# Changes to a nanobody modelled against a GIY-YIG domain protein

The target was a GIY-YIG domain-containing protein from the Patescibacteria group.

Target sequence, possibly a single domain of the protein: MYYVYIIKLSNNLLYTGRSDNLTRRMLEHNRGKVKATKNYRPIKLIYYEAFCVKLDTIRREKYLKTTQGKRMIKLMLKESIK

Starting nanobody, numbered sequentially along its chain: QVQLVESGGGLAQAGGSLRLSCAASGRPISTLRMAWFRQPPGKEREFVAAGNFGGGDLYYADSVKGRFTISRDNAKNTVYLQMNSLKPEDTAVYYCAADLWIGSVEPEEYDYWGQGTQVTVSS

Predicted starting complex, target first:
């Protein structure tokens, strides 16, 4: 399985990423091994989607990073991103 | 539901200073990526400065680095742009923008915008 995920950072900003091992990836974030998020620890996983095919995951991550995708996330996860 | 209102624009002489304010409502600025953009007359909107204020990351366009400073007052939910050593080429409508993701310098990545405030620098 391949994952696209959204994490909430310590300052409540959001980060969108991909991984084939969600548990390991969350540990990497919290251990400061991810440059983009190391200054905003601890992180909290708030959403993920799972795909059987990596290319579908790549396409989904790209969409979720667009203005349209982010607006969808804000509506869908309204309580989570408070 | 984030609303942004800029203020502090006006006329300045070359070499002078202005401080712009961006009052935010709907969400604490400590949970936002905040940025300043500007639109010079007859040109496209361009990046000026940005901050992720929970982690201390600040970013400046090369054309303003060393002259402009982005800062915040969390109690007033307000972001500032201190503009020193102003030049005629700094003349523009200045916009405050915000987003919920740790973002970039691209205006397309910001979902919330103010109406803008005019800054005019005479030679």
């Amino acid at each position: 399985m391949y994952y696209v995920y959204i994490i909430k950072l310590s300052n409540n900003l959001l980060y969108t990423g991909r991984s084939d091992n969600l548990t390991r990836r969350m540990l990497e974030h919290n251990r400061g091994k991810v440059k983009a998020t190391k200054n905003y620890r601890p992180i909290k996983l708030i959403y993920y989607e799972a795909f059987c095919v990596k290319l579908d995951t790549i396409r989904r991550e790209k969409y979720l990073k667009t203005t349209q995708g982010k607006r969808m996330i804000k509506l869908m996860l309204k309580e989570s991103i408070k | 539901q984030v609303q942004l209102v800029e203020s502090g624009g006006g006329l300045a002489q070359a070499g002078g200073s202005l401080r712009l304010s961006c009052a935010a409502s709907g969400r604490p600025i400590s949970t936002l990526r905040m940025a300043w953009f500007r639109q010079p007359p007859g040109k496209e909107r361009e990046f000026v400065a940005a901050g992720n204020f929970g982690g201390g990351d600040l970013y400046y366009a090369d054309s303003v680095k060393g002259r402009f400073t982005i800062s915040r007052d969390n109690a007033k939910n307000t972001v500032y742009l201190q503009m020193n050593s102003l030049k005629p080429e700094d003349t523009a409508v200045y916009y405050c923008a915000a987003d919920l993701w740790i973002g970039s310098v691209e205006p397309e990545e910001y979902d919330y915008w103010g109406q803008g405030t005019q800054v005019t620098v005479s030679s």

All structures and binding effects described here were computed rather than measured, and may be mistaken.

## CDR3 and its neighbouring loops

The first round changed the binder's tryptophan 101 to isoleucine, and the variant came out far behind the starting design in the prediction. From CDR3, Trp101 had lain against the target's Leu14, Tyr15, Lys70, Ile73 and Lys74 and formed a hydrogen bond with Thr16. With isoleucine, no reliable complex was modelled. The smaller side chain probably could not cover this surface, and it had no ring NH to donate a hydrogen bond.

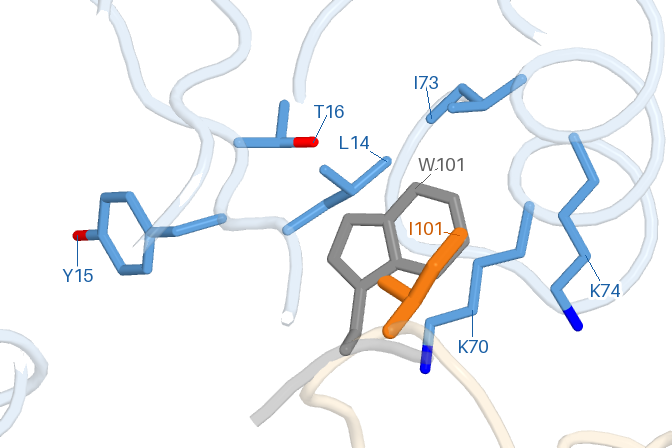
Tryptophan 101 to isoleucine near target Leu14, Tyr15 and Thr16, with the old side chain gray, the new one orange and target residues blue. In every panel, a dashed line is a polar contact in that particular model; a bond that most other predictions lack is treated as absent in the text.

The second round combined arginine 33 to tryptophan in CDR1 with asparagine 52 to alanine in CDR2. The pair came out ahead in the prediction and became the running best. Trp33, like the arginine, only grazed the target's Leu13. Ala52 still rested on the target's Tyr40 but gave up the asparagine's hydrogen bond to it and its packing on Leu13; the binder's Asp57 also lost its bond to Tyr40. These losses did not explain the gain, and neither change could be credited alone.

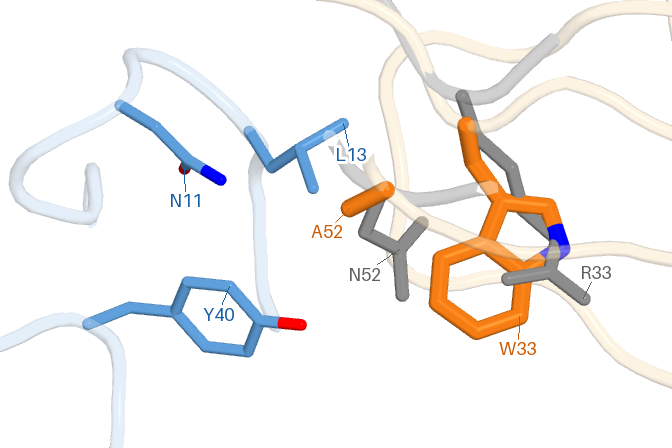
Arginine 33 to tryptophan and asparagine 52 to alanine, with target Asn11, Leu13 and Tyr40.

Glycine 54 to phenylalanine and tryptophan 101 to valine, made together, came out far behind the running best. Gly54 in CDR2 had merely brushed the target's Tyr40, whereas Trp101 had been deeply engaged, and the variant could not be placed with confidence. Loss of the tryptophan was the likelier cause, given the first round, although the phenylalanine may have contributed.

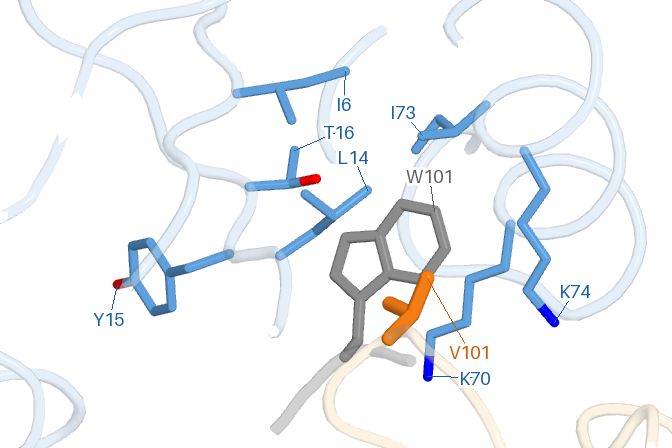
Tryptophan 101 to valine, with target residues including Leu14, Tyr15 and Ile73.

The fourth round paired isoleucine 102 to alanine with glutamate 109 to aspartate, both in CDR3, and fell far behind in the prediction. Ile102 had nestled against the target's Leu9, Leu13, Tyr15 and Ala36 while its main chain bonded to that of Leu14. Glu109 had bonded to the target's Lys70 through its backbone. No dependable binding arrangement remained. Shrinking Ile102 plausibly emptied a hydrophobic patch, but the two effects were not separated.

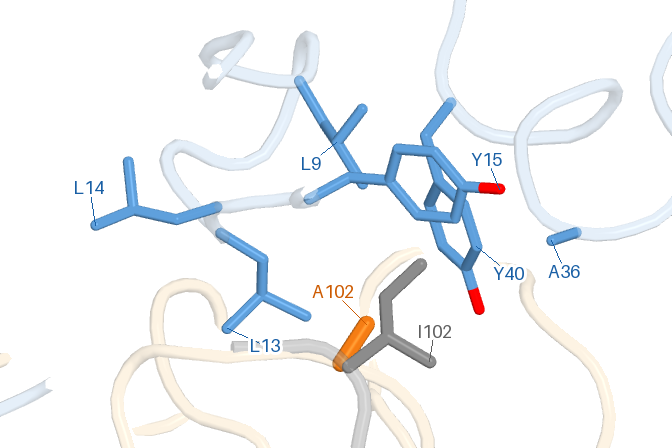
Isoleucine 102 to alanine, with target residues including Leu9, Leu13, Tyr15 and Ala36.

Changing glutamate 109 to histidine left the design about level with the running best. His109 kept the backbone hydrogen bond to the target's Lys70. That bond needed no particular side chain, which may explain why the negative charge was dispensable.

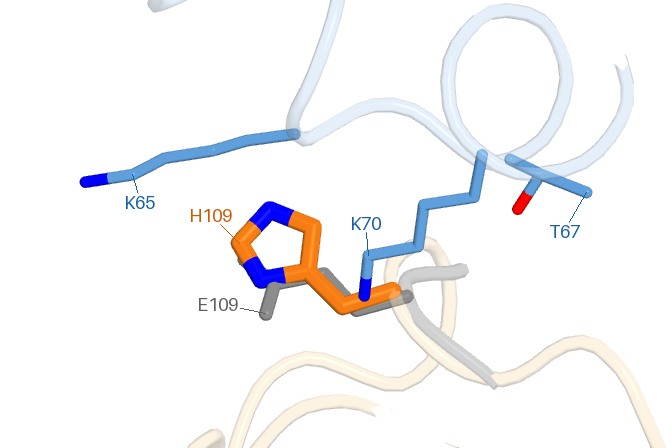
Glutamate 109 to histidine, with target Lys65, Thr67 and Lys70.

## CDR1 and the target's Asn11 and Asn12

Threonine 31 to isoleucine made no appreciable difference in the prediction. Both residues leaned on the target's Asn12, and a more hydrophobic side chain apparently had little to gain from this polar neighbour. Threonine was kept.

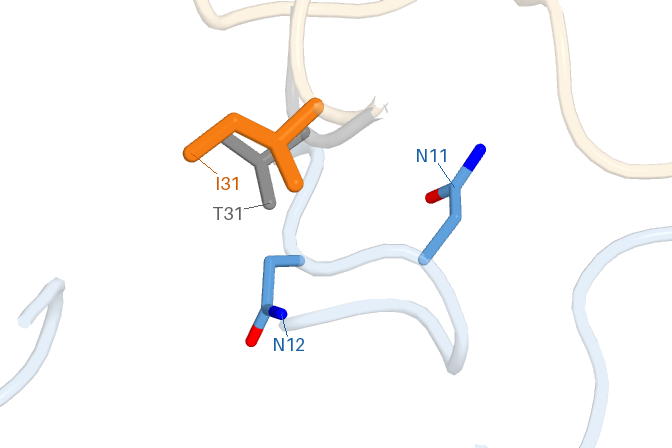
Threonine 31 to isoleucine, with target Asn11 and Asn12.

Next came serine 30 to asparagine, which also finished level and was not adopted. Either side chain made only glancing contact with the target's Asn11, so the longer amide seemed to find no partner.

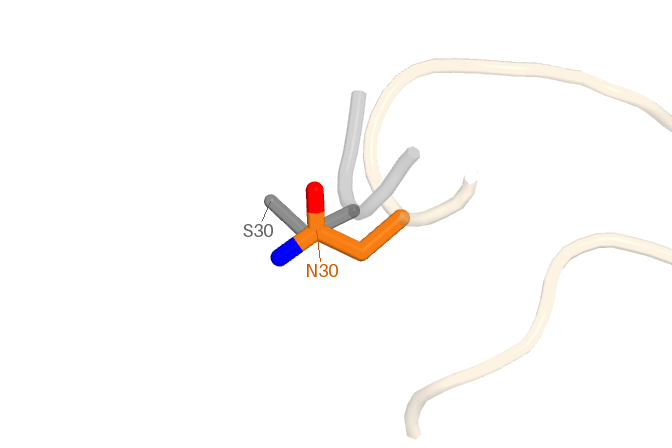
Serine 30 to asparagine, with no target residue close enough to be drawn.

The prediction was again about even when the eighth round changed arginine 27 to leucine. The binder's Arg27 had bonded to the backbone of the target's Ile81 in the starting design, but in the running best it only skimmed Ile81 and Asn12. Leu27 made no consistent contact, so little appeared to be lost or won, and arginine stayed.

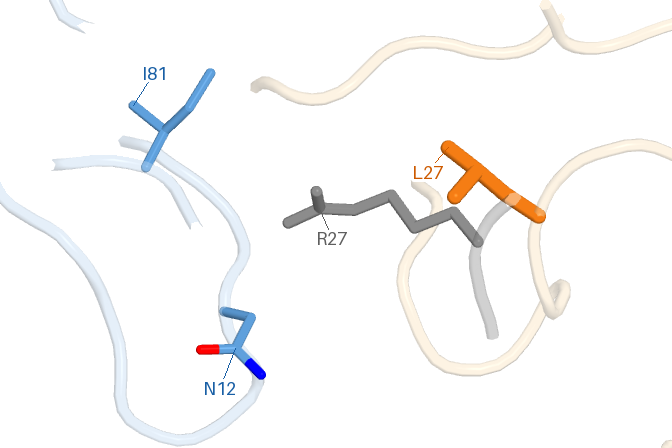
Arginine 27 to leucine, with target Asn12 and Ile81.

## CDR3 along the target's helix

Tryptophan 101 to glutamine came out far behind in the prediction. The contacts running from the target's Leu14 to Lys74 gave way to an uncertain placement of the binder. Glutamine could in principle donate a hydrogen bond to Thr16, but it lacked a broad nonpolar face. Together with the isoleucine result, this suggested that neither polarity nor hydrophobicity alone could replace the indole ring.

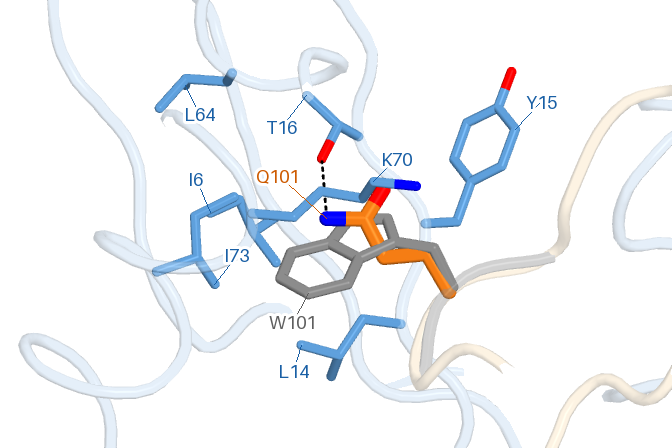
Tryptophan 101 to glutamine, with target residues including Tyr15, Thr16 and Lys70.

With tyrosine 112 to phenylalanine, the design drew level with the running best without displacing it. Removing the hydroxyl removed a hydrogen bond to the target's Lys74, and Phe112 had no lasting contact. The bond evidently counted for little, perhaps because water could satisfy the lysine equally well.

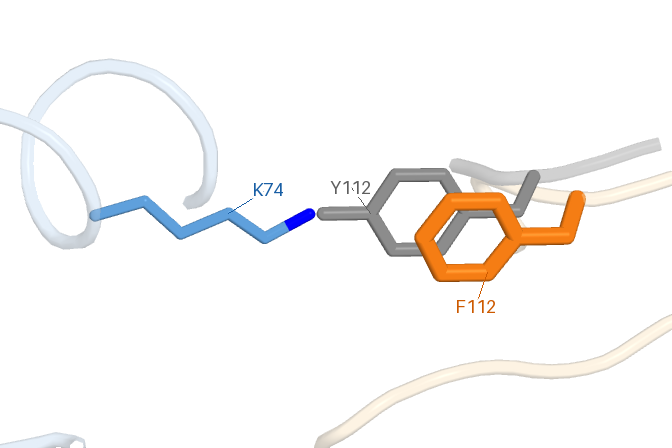
Tyrosine 112 to phenylalanine, with target Lys74.

The eleventh round combined tryptophan 101 to isoleucine with aspartate 111 to tryptophan and ended far behind in the prediction. The binder's Asp111 had formed a salt bridge with the target's Lys74, and the variant yielded no trustworthy complex. Because Ile101 alone had done the same, the round showed only that Trp111 did not rescue it.

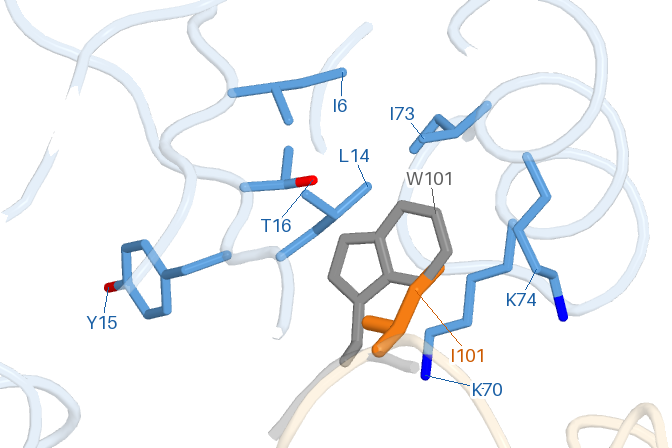
Tryptophan 101 to isoleucine, with target residues including Leu14, Ile73 and Lys74.

## The CDR1 and CDR2 flank

Threonine 31 to serine came out ahead in the prediction and was carried forward. Where Thr31 had rested on the target's Asn12, Ser31 formed a hydrogen bond to the backbone of Asn11, and the binder's Arg27 gained one to the backbone of Asn12. Threonine and isoleucine both branch at the beta carbon and had performed alike, so removing the branch may have let the hydroxyl and the loop settle into better positions.

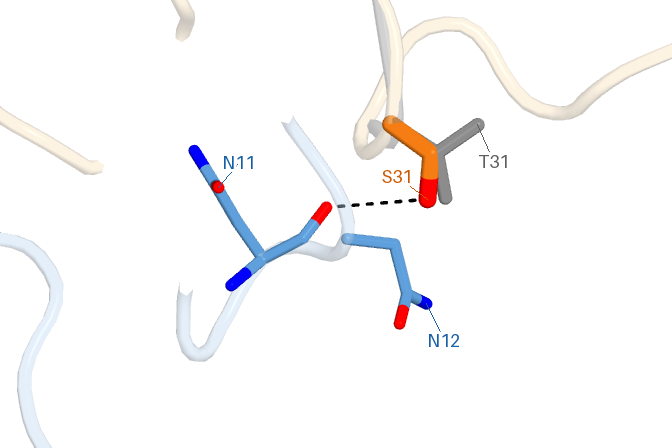
Threonine 31 to serine, with target Asn11 and Asn12.

Arginine 27 to methionine together with tryptophan 33 to isoleucine put the design far behind the new running best. By this stage the binder's Trp33 packed against the target's Leu13, and Arg27 held its bond to Asn12. The variant had no convincing bound position. Methionine could not supply that bond and isoleucine offered less surface, but either or both could have been responsible. The earlier tolerance of Leu27 predated the bond to Asn12.

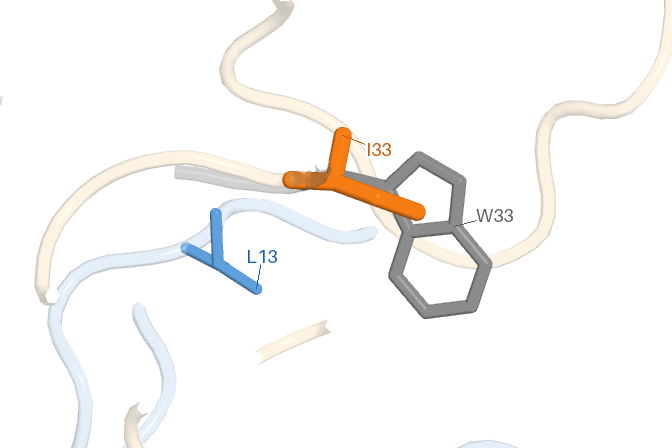
Tryptophan 33 to isoleucine, with target Leu13.

In CDR2, aspartate 57 to histidine came out neither ahead nor behind and was set aside. Asp57 had lightly touched the target's Asn39 and Tyr40, and His57 just reached Tyr40. The position seemed too peripheral for its charge to matter.

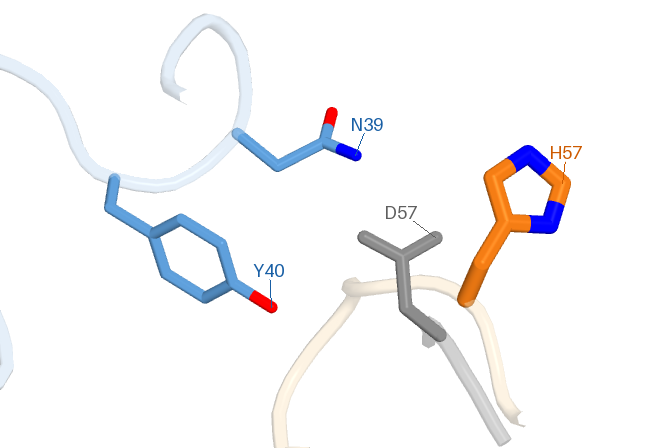
Aspartate 57 to histidine, with target Asn39 and Tyr40.

## CDR3 beside the target's Lys74

The fifteenth round changed aspartate 111 to leucine, which came out far ahead in the prediction and became the running best. In the preceding best design, Asp111 had packed on the target's Arg71 and formed salt bridges with Arg71 and Lys74. Leu111 instead lay against Lys70 and Lys74. The binder's Glu108 gained a main-chain hydrogen bond with the target's Thr67, while Trp101 ceased to pack on Lys74. Lysine carries its charge at the end of a hydrocarbon stem, and covering those stems may have been worth more than salt bridges that competed with water.

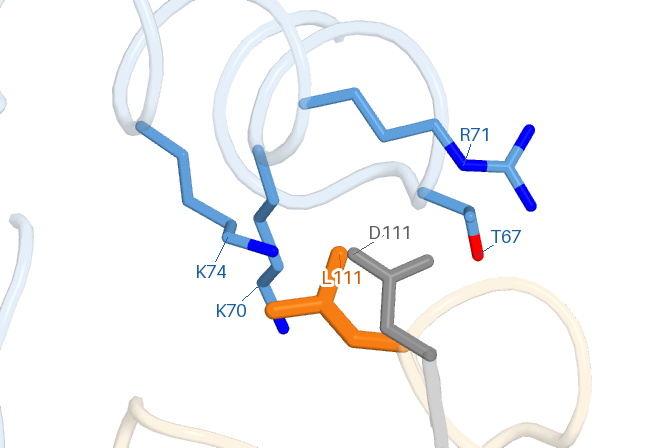
Aspartate 111 to leucine, with target Thr67, Lys70, Arg71 and Lys74.

Leucine 100 to phenylalanine came out behind in the prediction, so leucine was retained. Phe100 preserved both the main-chain bond with the target's Leu14 and the packing on Lys74. Elsewhere, however, the binder's Arg27 and Ser31 lost their bonds to Asn12 and Asn11, and Leu111 left Lys74 and picked up Thr67. The larger ring may have shifted the binder enough to disturb both regions.

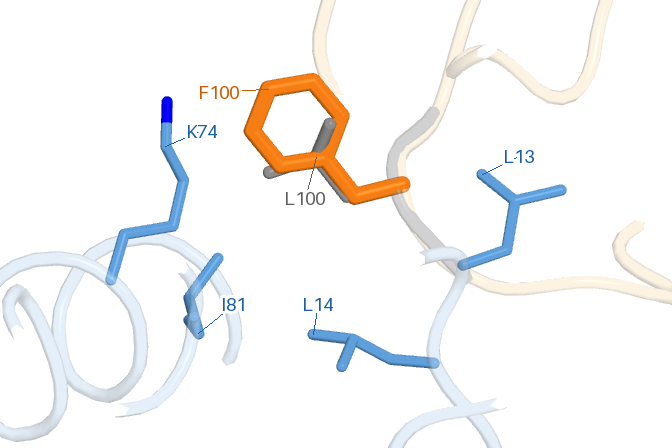
Leucine 100 to phenylalanine, with target Leu13, Leu14, Lys74 and Ile81.

## What the target wants from a binder

The best design overall carried arginine 33 to tryptophan, asparagine 52 to alanine, threonine 31 to serine and aspartate 111 to leucine. It came out far ahead of the start in the prediction, with a confidently modelled interface.

Final sequence: QVQLVESGGGLAQAGGSLRLSCAASGRPISSLWMAWFRQPPGKEREFVAAGAFGGGDLYYADSVKGRFTISRDNAKNTVYLQMNSLKPEDTAVYYCAADLWIGSVEPEEYLYWGQGTQVTVSS

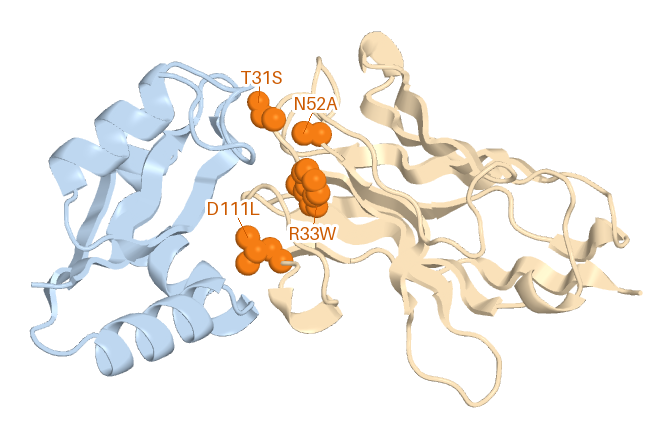
The whole final complex, with the target pale blue, the binder pale orange and the side chains that differ from the start as orange spheres.

The predictions favored an interface built on CDR3. The binder's Leu100 and Ile102 paired their main chains with the target's Leu14, while Trp101 spanned the strand around Tyr15 and the helix bearing Lys70 and Ile73. Every variant lacking that tryptophan fell far behind. A substantial aliphatic side chain at 102 appeared suited to the target's Leu9, Leu13 and Tyr15, although it was never changed alone.

Against the target's Lys70 and Lys74, the predictions favored leucine over aspartate at binder position 111, while Asp99, never varied, kept a salt bridge with Lys70. In CDR1 they favored a small hydroxyl-bearing residue at 31, with Arg27 and Trp33 best retained on the evidence of their joint replacement. Binder positions 30, 57, 109 and 112 tolerated the single changes tried. The changes to avoid were replacing Trp101, enlarging Leu100 to phenylalanine and, less certainly, shrinking Ile102.